# A helical minibinder against a MarR-type helix-turn-helix domain

## The covered surface

The surface covered by this binder consists mainly of a charged helical face and a neighbouring stretch of strand. It belongs to an HTH marR-type domain-containing protein from Hyphomicrobiales, and the binder is a three-helix protein of 63 residues. All structures and binding outcomes described here are computed, not measured.

Target sequence: MPETARPAGPRIVEDPLPTRGELDFRLIELFFFAYREFTADADSLLTQYGFGRAHHRILHFVNRAPGMTVADLLELLQITKQSLSRVLRQLIDEEFVVQVPGSDDRRQRRLFPTEKGRTLTLELSRAQVRRIDAAFRAAALDDPAPVNDFLLEMGIDRKAARDWFARQGIGRET

Starting binder sequence: VELTPEQLKIANEIIEYFKAVRKNNGGKLSDEMWDAFDKILEAKFTEDESDIVMNMYLDEIQQ

Here is the predicted structure of the unmutated complex.
């Protein structure tokens, strides 16, 4: 008796793509696993505050550039006002961030970290730096410049990222 | 965009309510309390007016 009820669907492909062939999958997969561990290092501390990765990013950049406006933060993070609004209010409400009216345009709100916000950002950053430092040691890399240069080329397509690093003297222009 | 005197009265009543809620909840609003705040503002104000009221609230709790 033929299998006449077999579903009509796409044919499966059972052969795995090779690790190295027309494409080299190693670095693609290395980014996946490295990113997973890098972000996970901060997650447990964030969870203690009921915070997520959006809280971490916003708090981080406010600590790195105190006095930045909400508009500056939206442009840097490439997010909408709606996406930012709840997270920023929670950070202000829980006293990690303070907003003040701008001196030139009082409708613009400038953002500053509190001491509590500074402390949390440093703790989060230390957790991530420990993994980075351990990886450099394990890979016997004394000079971070080739890794920094590679990551810069991977991440600098957007103007906001270029501008961020340019203000620190980092980038392709000398 | 500015609030009318009647809107300002309503805004101040809402703000005082949530300041008390915040105080009674250990100095923060829960996600559920933020949801209630947003729904009340949405029911009474436009988006631009709600931004004004929310900034008034945030300014007051920073004092």
């Amino acid at each position: 008796m033929p299998e006449t009820a077999r579903p009509a669907g796409p044919r499966i492909v059972e052969d795995p793509l090779p690790t190295r062939g027309e494409l080299d999958f190693r670095l693609i997969e290395l980014f996946f696993f490295a990113y997973r561990e890098f972000t996970a290092d901060a997650d447990s501390l964030l969870t203690q505050y009921g915070f997520g990765r959006a809280h971490h990013r916003i708090l981080h950049f406010v600590n790195r550039a105190p006095g930045m406006t909400v508009a500056d933060l939206l442009e840097l993070l490439q997010i909408t006002k709606q996406s930012l609004s709840r997270v920023l209010r929670q950070l202000i409400d829980e006293e990690f961030v303070v907003q003040v009216p701008g001196s030139d345009d009082r409708r613009q709100r400038r953002l500053f970290p509190t001491e509590k916000g500074r402390t949390l950002t440093l703790e989060l950053s230390r957790a991530q730096v420990r993994r980075i430092d351990a990886a450099f040691r394990a890979a016997a890399l004394d000079d971070p410049a080739p890794v920094n240069d590679f990551l810069l080329e991977m991440g600098i397509d957007r103007k906001a990222a270029r501008d961020w690093f340019a203000r620190q003297g980092i980038g392709r222009e000398t | 965009v500015e609030l009318t005197p009647e809107q300002l009265k309503i805004a101040n009543e809402i703000i005082e309510y949530f300041k008390a809620v915040r105080k009674n909840n250990g100095g923060k609003l829960s996600d559920e309390m933020w949801d209630a705040f947003d729904k009340i503002l949405e029911a009474k104000f436009t988006e631009d007016e709600s931004d004004i009221v929310m900034n008034m609230y945030l300014d007051e709790i920073q004092q």

The target surface runs from basic K81, R86 and R89 to acidic D93, E94 and E95. Beside them lie the target's hydrophobic I92 and V98, polar Q99 and basic R109. Binder helix 2 faces the helical arginines, helix 1 and the following loop meet the acidic patch, and helix 3 reaches the strands.

Below, target residues are labelled as such, and all others belong to the binder. Each mutant is made from the best design so far, called the parent, and replaces it only if predicted to be better.

## The target's charged helical face

The first mutant changes M to D at position 54 and Y to R at position 57. M54 rests against target R89, while Y57 only grazes target D93. Predicted affinity relative to the parent falls. No reliable binding pose emerges, so the new contacts are unknown. Although aspartate could pair with arginine, placing two charges here may cost useful packing.

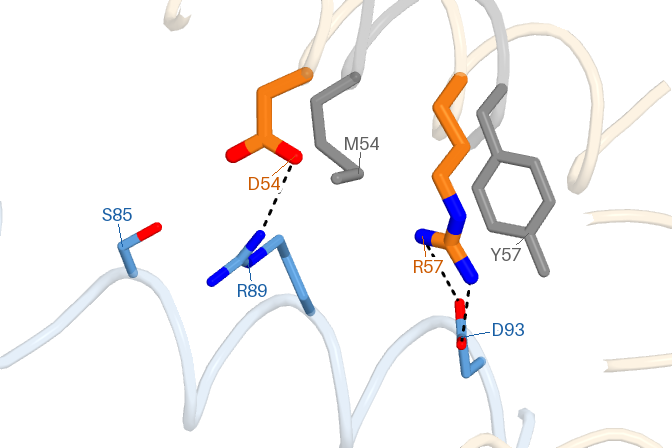
M to D at position 54 and Y to R at position 57 near target S85, R89 and D93, with old side chains gray, new ones orange and target residues blue. Each close-up shows one of several predicted models, with close polar atoms joined by dashes; the text goes by what most predictions agree on, which may be fewer bonds.

Another mutant combines R to A at position 22, D to E at position 35 and Q to R at position 62. R22 forms salt bridges with target D93 and E95, and D35 with target R86. Q62 touches target I92 and V98 and hydrogen-bonds to the backbone of target Q99. Modelled affinity is compromised, and the binder's placement is uncertain. Alanine cannot keep the salt bridges, which may account for part of the loss.

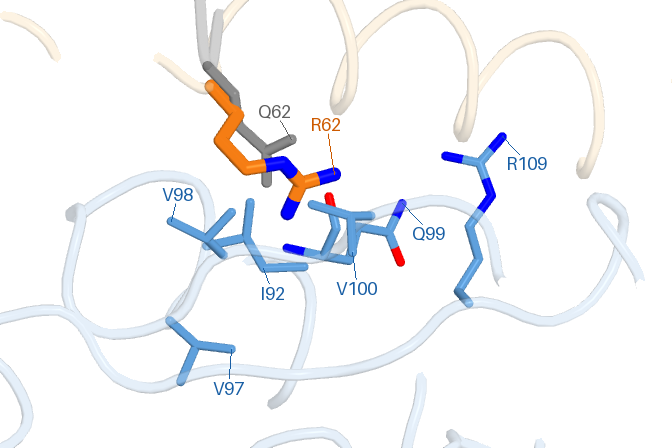
Q to R at position 62, overlaid on the parent's pose near target I92, V98 and Q99.

The next mutations are R to K at position 22 and L to K at position 29. Besides its salt bridges, R22 hydrogen-bonds to the backbone of target D93, a residue that L29 binds through its own backbone. Compared with the parent, this binder shows a predicted gain in affinity, and both lysines are carried forward. Each forms a salt bridge with target D93, and Y57 settles against the same residue, although D31 loses a hydrogen bond to target Q90. Extra positive charge beside the acidic patch probably helps, but neither mutation is tested alone.

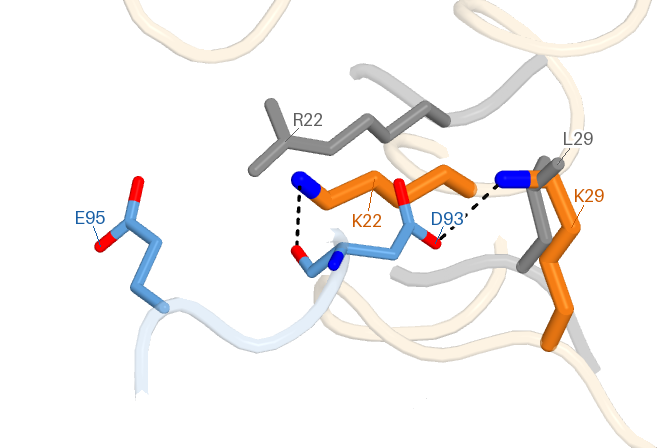
R to K at position 22 and L to K at position 29, with target D93 and E95.

W to H at position 34 comes with D to Q at position 35 and Q to H at position 62. W34 lies across target R86, R89, Q90 and D93, D35 pairs with target R86, and Q62 meets the target strand. Expected affinity falls sharply, with no dependable pose. A smaller ring and a lost negative charge plausibly suit the arginines less well.

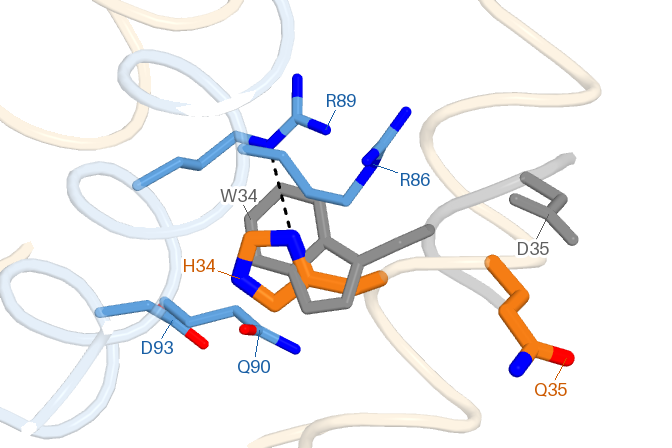
W to H at position 34 and D to Q at position 35, with target R86, R89, Q90 and D93.

Y to F at position 57 is paired with Q to Y at position 62. In this parent, Y57 both touches and hydrogen-bonds to target D93, and Q62 binds the backbone of target Q99. Predicted affinity is severely compromised, and the complex cannot be modelled with confidence. Phenylalanine lacks the bonding hydroxyl, and tyrosine may crowd the strand.

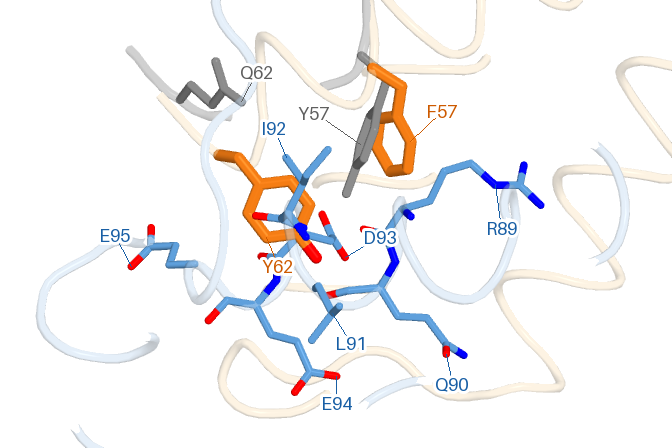
Q to Y at position 62 and Y to F at position 57, overlaid on the parent's pose near target R89, I92 and D93.

K to R at position 22 accompanies Y to F at position 57, altering two residues that hydrogen-bond to target D93. The binder shows a computed loss of affinity and has no trustworthy pose. Reversing one of the retained lysines, removing the hydroxyl, or both could be responsible.

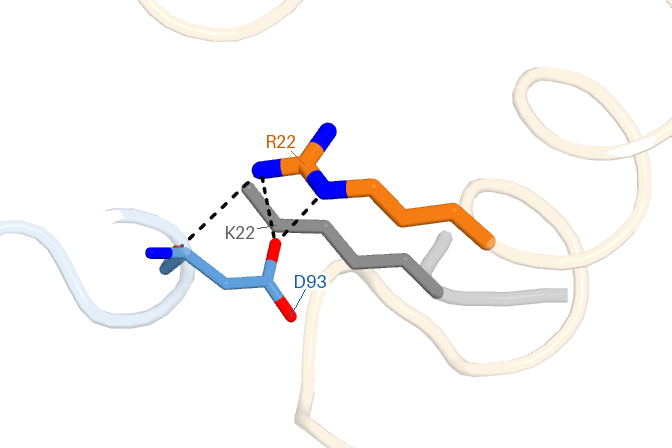
K to R at position 22 beside target D93.

## The binder loop and its neighbouring helices

One mutant carries K to H at position 29 and D to T at position 31. K29 pairs with target D93, whereas D31 only brushes target R86 and Q90. Predicted affinity drops below the parent's. H29 touches and hydrogen-bonds to target D93, but K22 loses its hold on that residue. Giving up both lysine salt bridges appears to outweigh a new one between D48 and target K81.

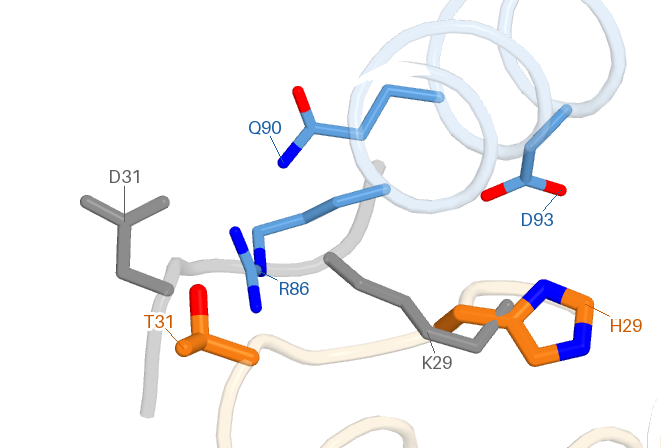
K to H at position 29 and D to T at position 31, with target R86, Q90 and D93.

G to A at position 27 and K to Q at position 28 join I to M at position 61. G27 skims target E94, K28 leans on it, and I61 contacts target I92 and D93. Modelled affinity is heavily compromised. Without a reliable pose the cause is unclear, though a stiffer, less positive loop may fit the acidic patch poorly.

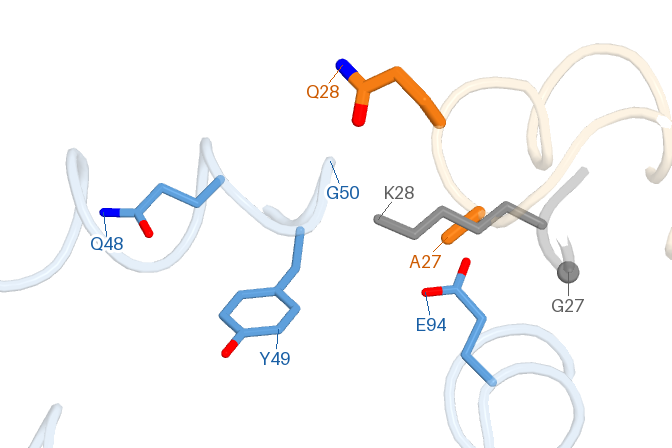
K to Q at position 28 and G to A at position 27, overlaid on the parent's pose near target Y49 and E94.

On helix 3, N to Q at position 55 is combined with I to L at position 61. N55 hydrogen-bonds to target Q99 and touches target R109, while I61 sits against target I92 and D93. The mutant shows a predicted loss of affinity. Q55 keeps both contacts, but L61 retains only target D93, and Q62 also slips off target I92. Poorer coverage of that hydrophobic side chain is a likely cost, conservative as both mutations look.

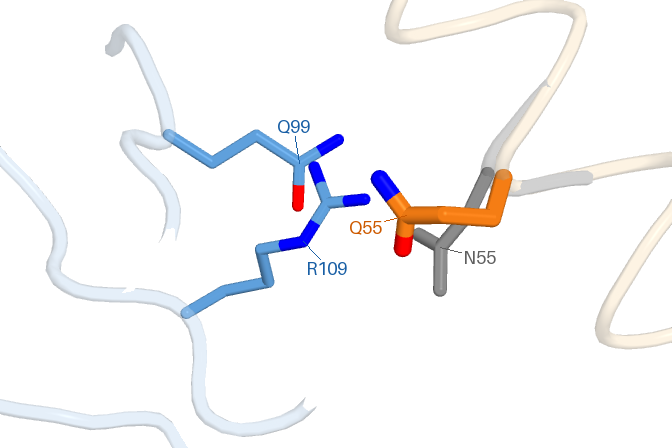
N to Q at position 55, with target Q99 and R109.

The following mutant has K to H at position 29, W to Y at position 34 and Q to I at position 62. The original residues engage target D93, the target's helical face and its strand, respectively. Computed affinity falls steeply, leaving the binding geometry unresolved. Reduced positive charge, a smaller aromatic surface and branching beside the strand could each contribute.

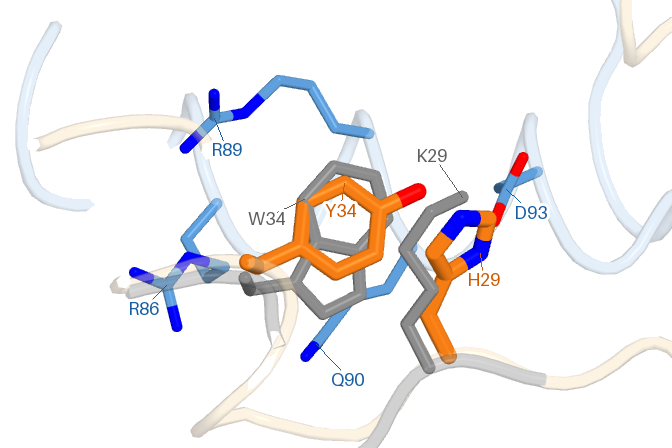
W to Y at position 34 and K to H at position 29, overlaid on the parent's pose near target R86, R89, Q90 and D93.

## The target's strand and basic side chains

D to L at position 31, D to N at position 51 and I to L at position 61 are introduced together. D31 lightly touches target R86 and Q90, D51 pairs with target K81, and I61 covers target I92 and D93. Expected affinity is greatly compromised, and no pose is convincing. Removing two acids near basic target residues may compound the packing loss seen earlier with L61.

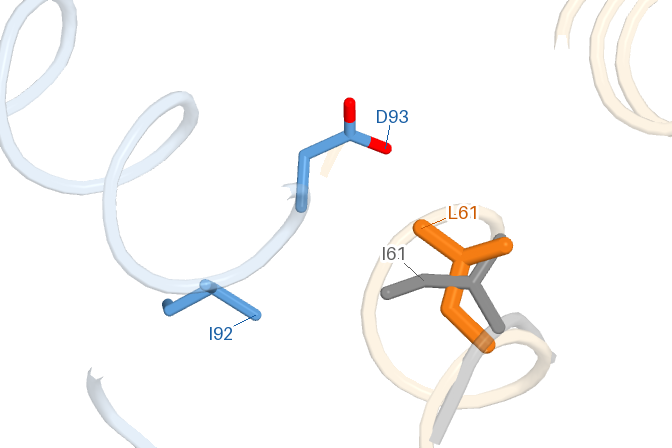
I to L at position 61, with target I92 and D93.

K to R at position 22 is next tested with Q to E at position 62. K22 holds target D93, and Q62 contacts target I92, V98 and Q99. Against the parent, the binder shows a large predicted loss of affinity, with its placement in doubt. Glutamate's side chain cannot donate a hydrogen bond and would bring charge next to hydrophobic residues, although the arginine may share the blame.

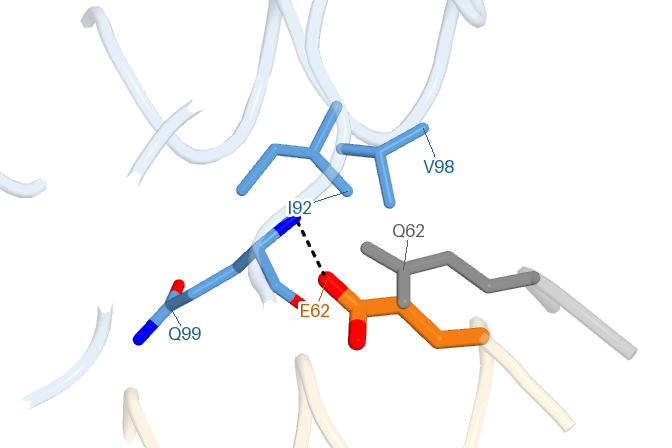
Q to E at position 62, with target I92, V98 and Q99.

Another pair is D to I at position 38 and Y to N at position 57. D38 bridges target R86 and R89, and Y57 bonds to target D93. Modelled affinity falls far below the parent's. The new contacts cannot be assigned, but isoleucine offers the arginines no charge, and asparagine is probably too short to stand in for tyrosine.

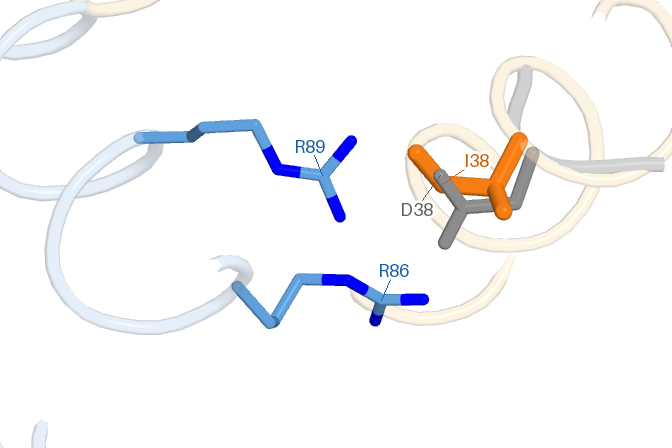
D to I at position 38, overlaid on the parent's pose near target R86 and R89.

D to E at position 48 comes with Q to S at position 62. D48 has no persistent target contact, while Q62 touches target I92 and V98 and bonds to the backbone of target Q99. Predicted affinity is greatly improved, and this mutant becomes the parent. E48 still has no steady partner, and S62 keeps the contacts with target V98 and Q99. Elsewhere, K22 gains a salt bridge to target E95, D31 gains one to target R86, and L58 meets target Q99. Serine may let the binder seat better while preserving the hydrogen bond, though a contribution from E48 cannot be excluded.

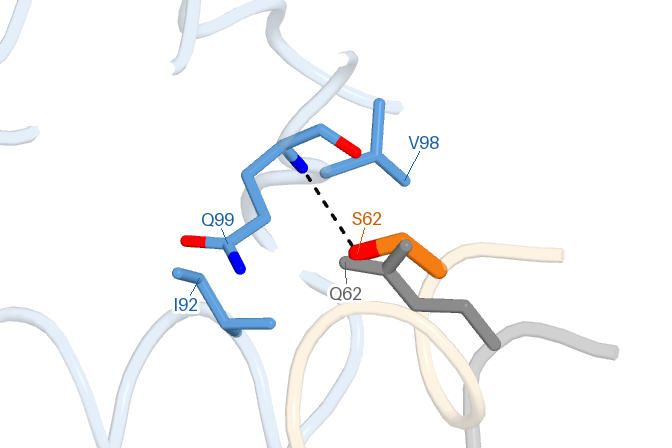
Q to S at position 62, with target I92, V98 and Q99.

Three starting residues return with K to R at position 22, K to L at position 29 and S to Q at position 62. K22 pairs with target E95, K29 with target D93, and S62 meets target V98 and Q99. The binder shows a large computed loss of affinity. R22 pairs with target D93, L29 offers it only a backbone hydrogen bond, and Q62 regains target I92. D31 recovers its bond to target Q90, but Y57 leaves target D93 and L58 leaves target R89. Since E48 remains, it seems insufficient by itself to sustain the parent's advantage.

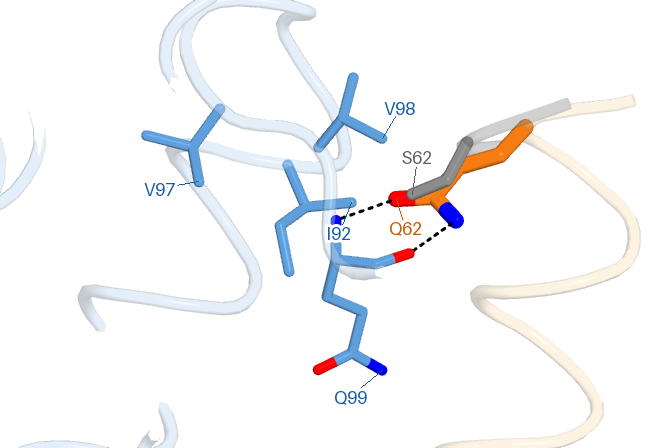
S to Q at position 62, with target I92, V97, V98 and Q99.

## Binder helix 2 and its surroundings

D to G at position 31 is combined with S to F at position 62. D31 now pairs with target R86, and S62 lies against the target strand. Expected affinity falls sharply, and the pose becomes uncertain. Glycine removes the charge and may loosen the helix, while phenylalanine may be too bulky for the serine's place.

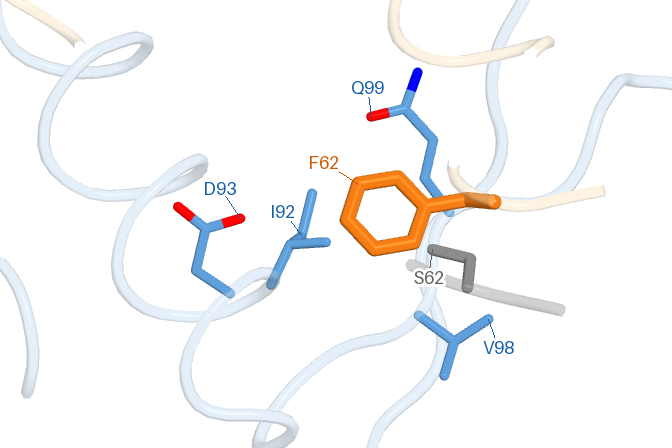
S to F at position 62, with target I92, D93, V98 and Q99.

D to S at position 35 and M to Y at position 54 replace a salt-bridge partner of target R86 and a packing partner of target R89. Modelled affinity is severely compromised, without a credible complex to inspect. The missing charge may matter, as may exchanging a flexible side chain for a rigid ring.

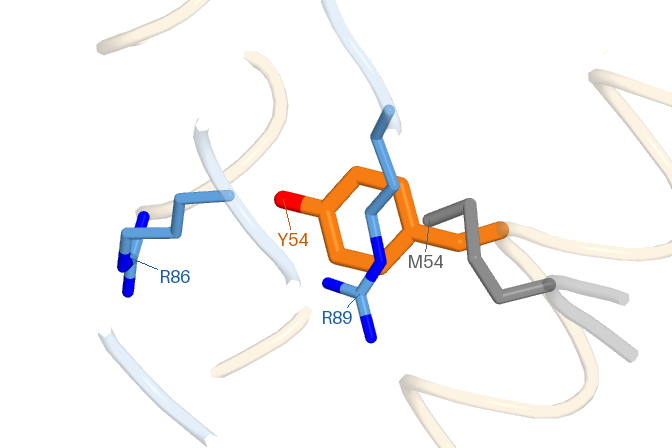
M to Y at position 54, with target R86 and R89.

A further mutant carries N to D at position 12, M to Q at position 33 and K to F at position 44. None of the original residues contacts the target steadily. Compared with the parent, the binder shows a predicted gain in affinity, and all three mutations are kept. The new residues also lack steady target partners, so contacts do not explain the result. An effect on the binder's fold or overall charge is possible.

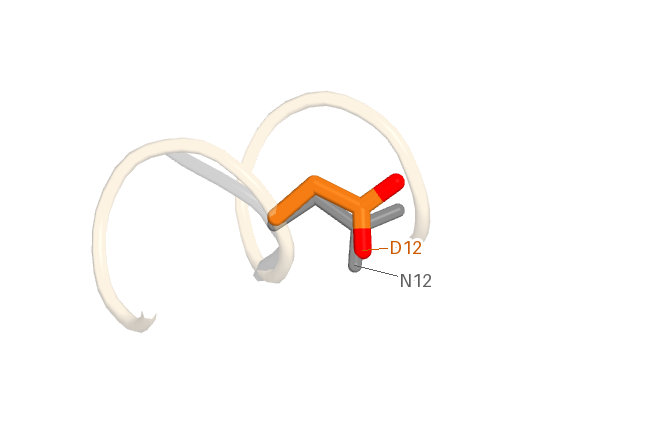
N to D at position 12, with no target residue near enough to be drawn.

## The interface as a whole

This last mutant is the best design, with predicted binding far better than that of the starting binder. It differs from the start by D12, K22, K29, Q33, F44, E48 and S62, and its interface is modelled with confidence.

Final binder sequence: VELTPEQLKIADEIIEYFKAVKKNNGGKKSDEQWDAFDKILEAFFTEEESDIVMNMYLDEISQ

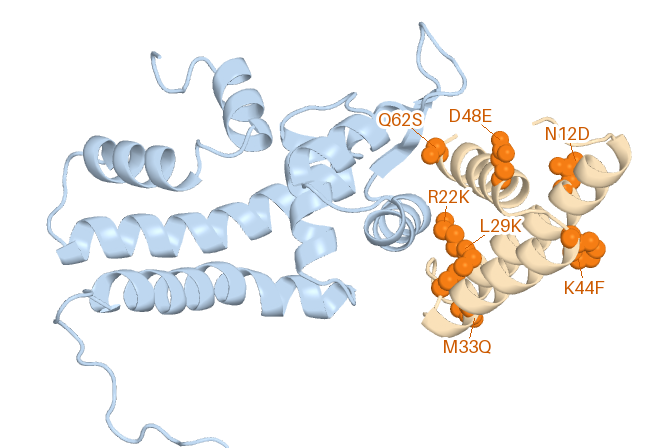
The final complex, with the target pale blue, the binder pale orange and side chains that differ from the start shown as orange spheres.

The predictions favor a binder whose charges complement each end of the target's helical face. At the acidic end, they favor lysines at positions 22 and 29 for target D93 and E95, K28 against target E94, and a tyrosine at position 57 that hydrogen-bonds to target D93. At the basic end, they favor aspartates at positions 31, 35 and 38 around target R86, with D38 also reaching target R89. The broad ring of W34 spans the two regions, and flexible M54 adds packing against target R89.

Toward the strand, the preferred arrangement has aliphatic L58 and I61 covering target I92, N55 and D59 bonding to target Q99, and D59 also pairing with target R109. Position 62 appears best served by a small polar side chain that preserves the hydrogen bond to the backbone of target Q99.

Because every mutant carries several mutations, these preferences for single positions remain inferences. Taken together, the predictions argue against removing acids opposite the target's arginines, weakening positive charge beside its acidic patch, shrinking W34, replacing M54, Y57 or I61, or putting a bulky or charged residue at position 62.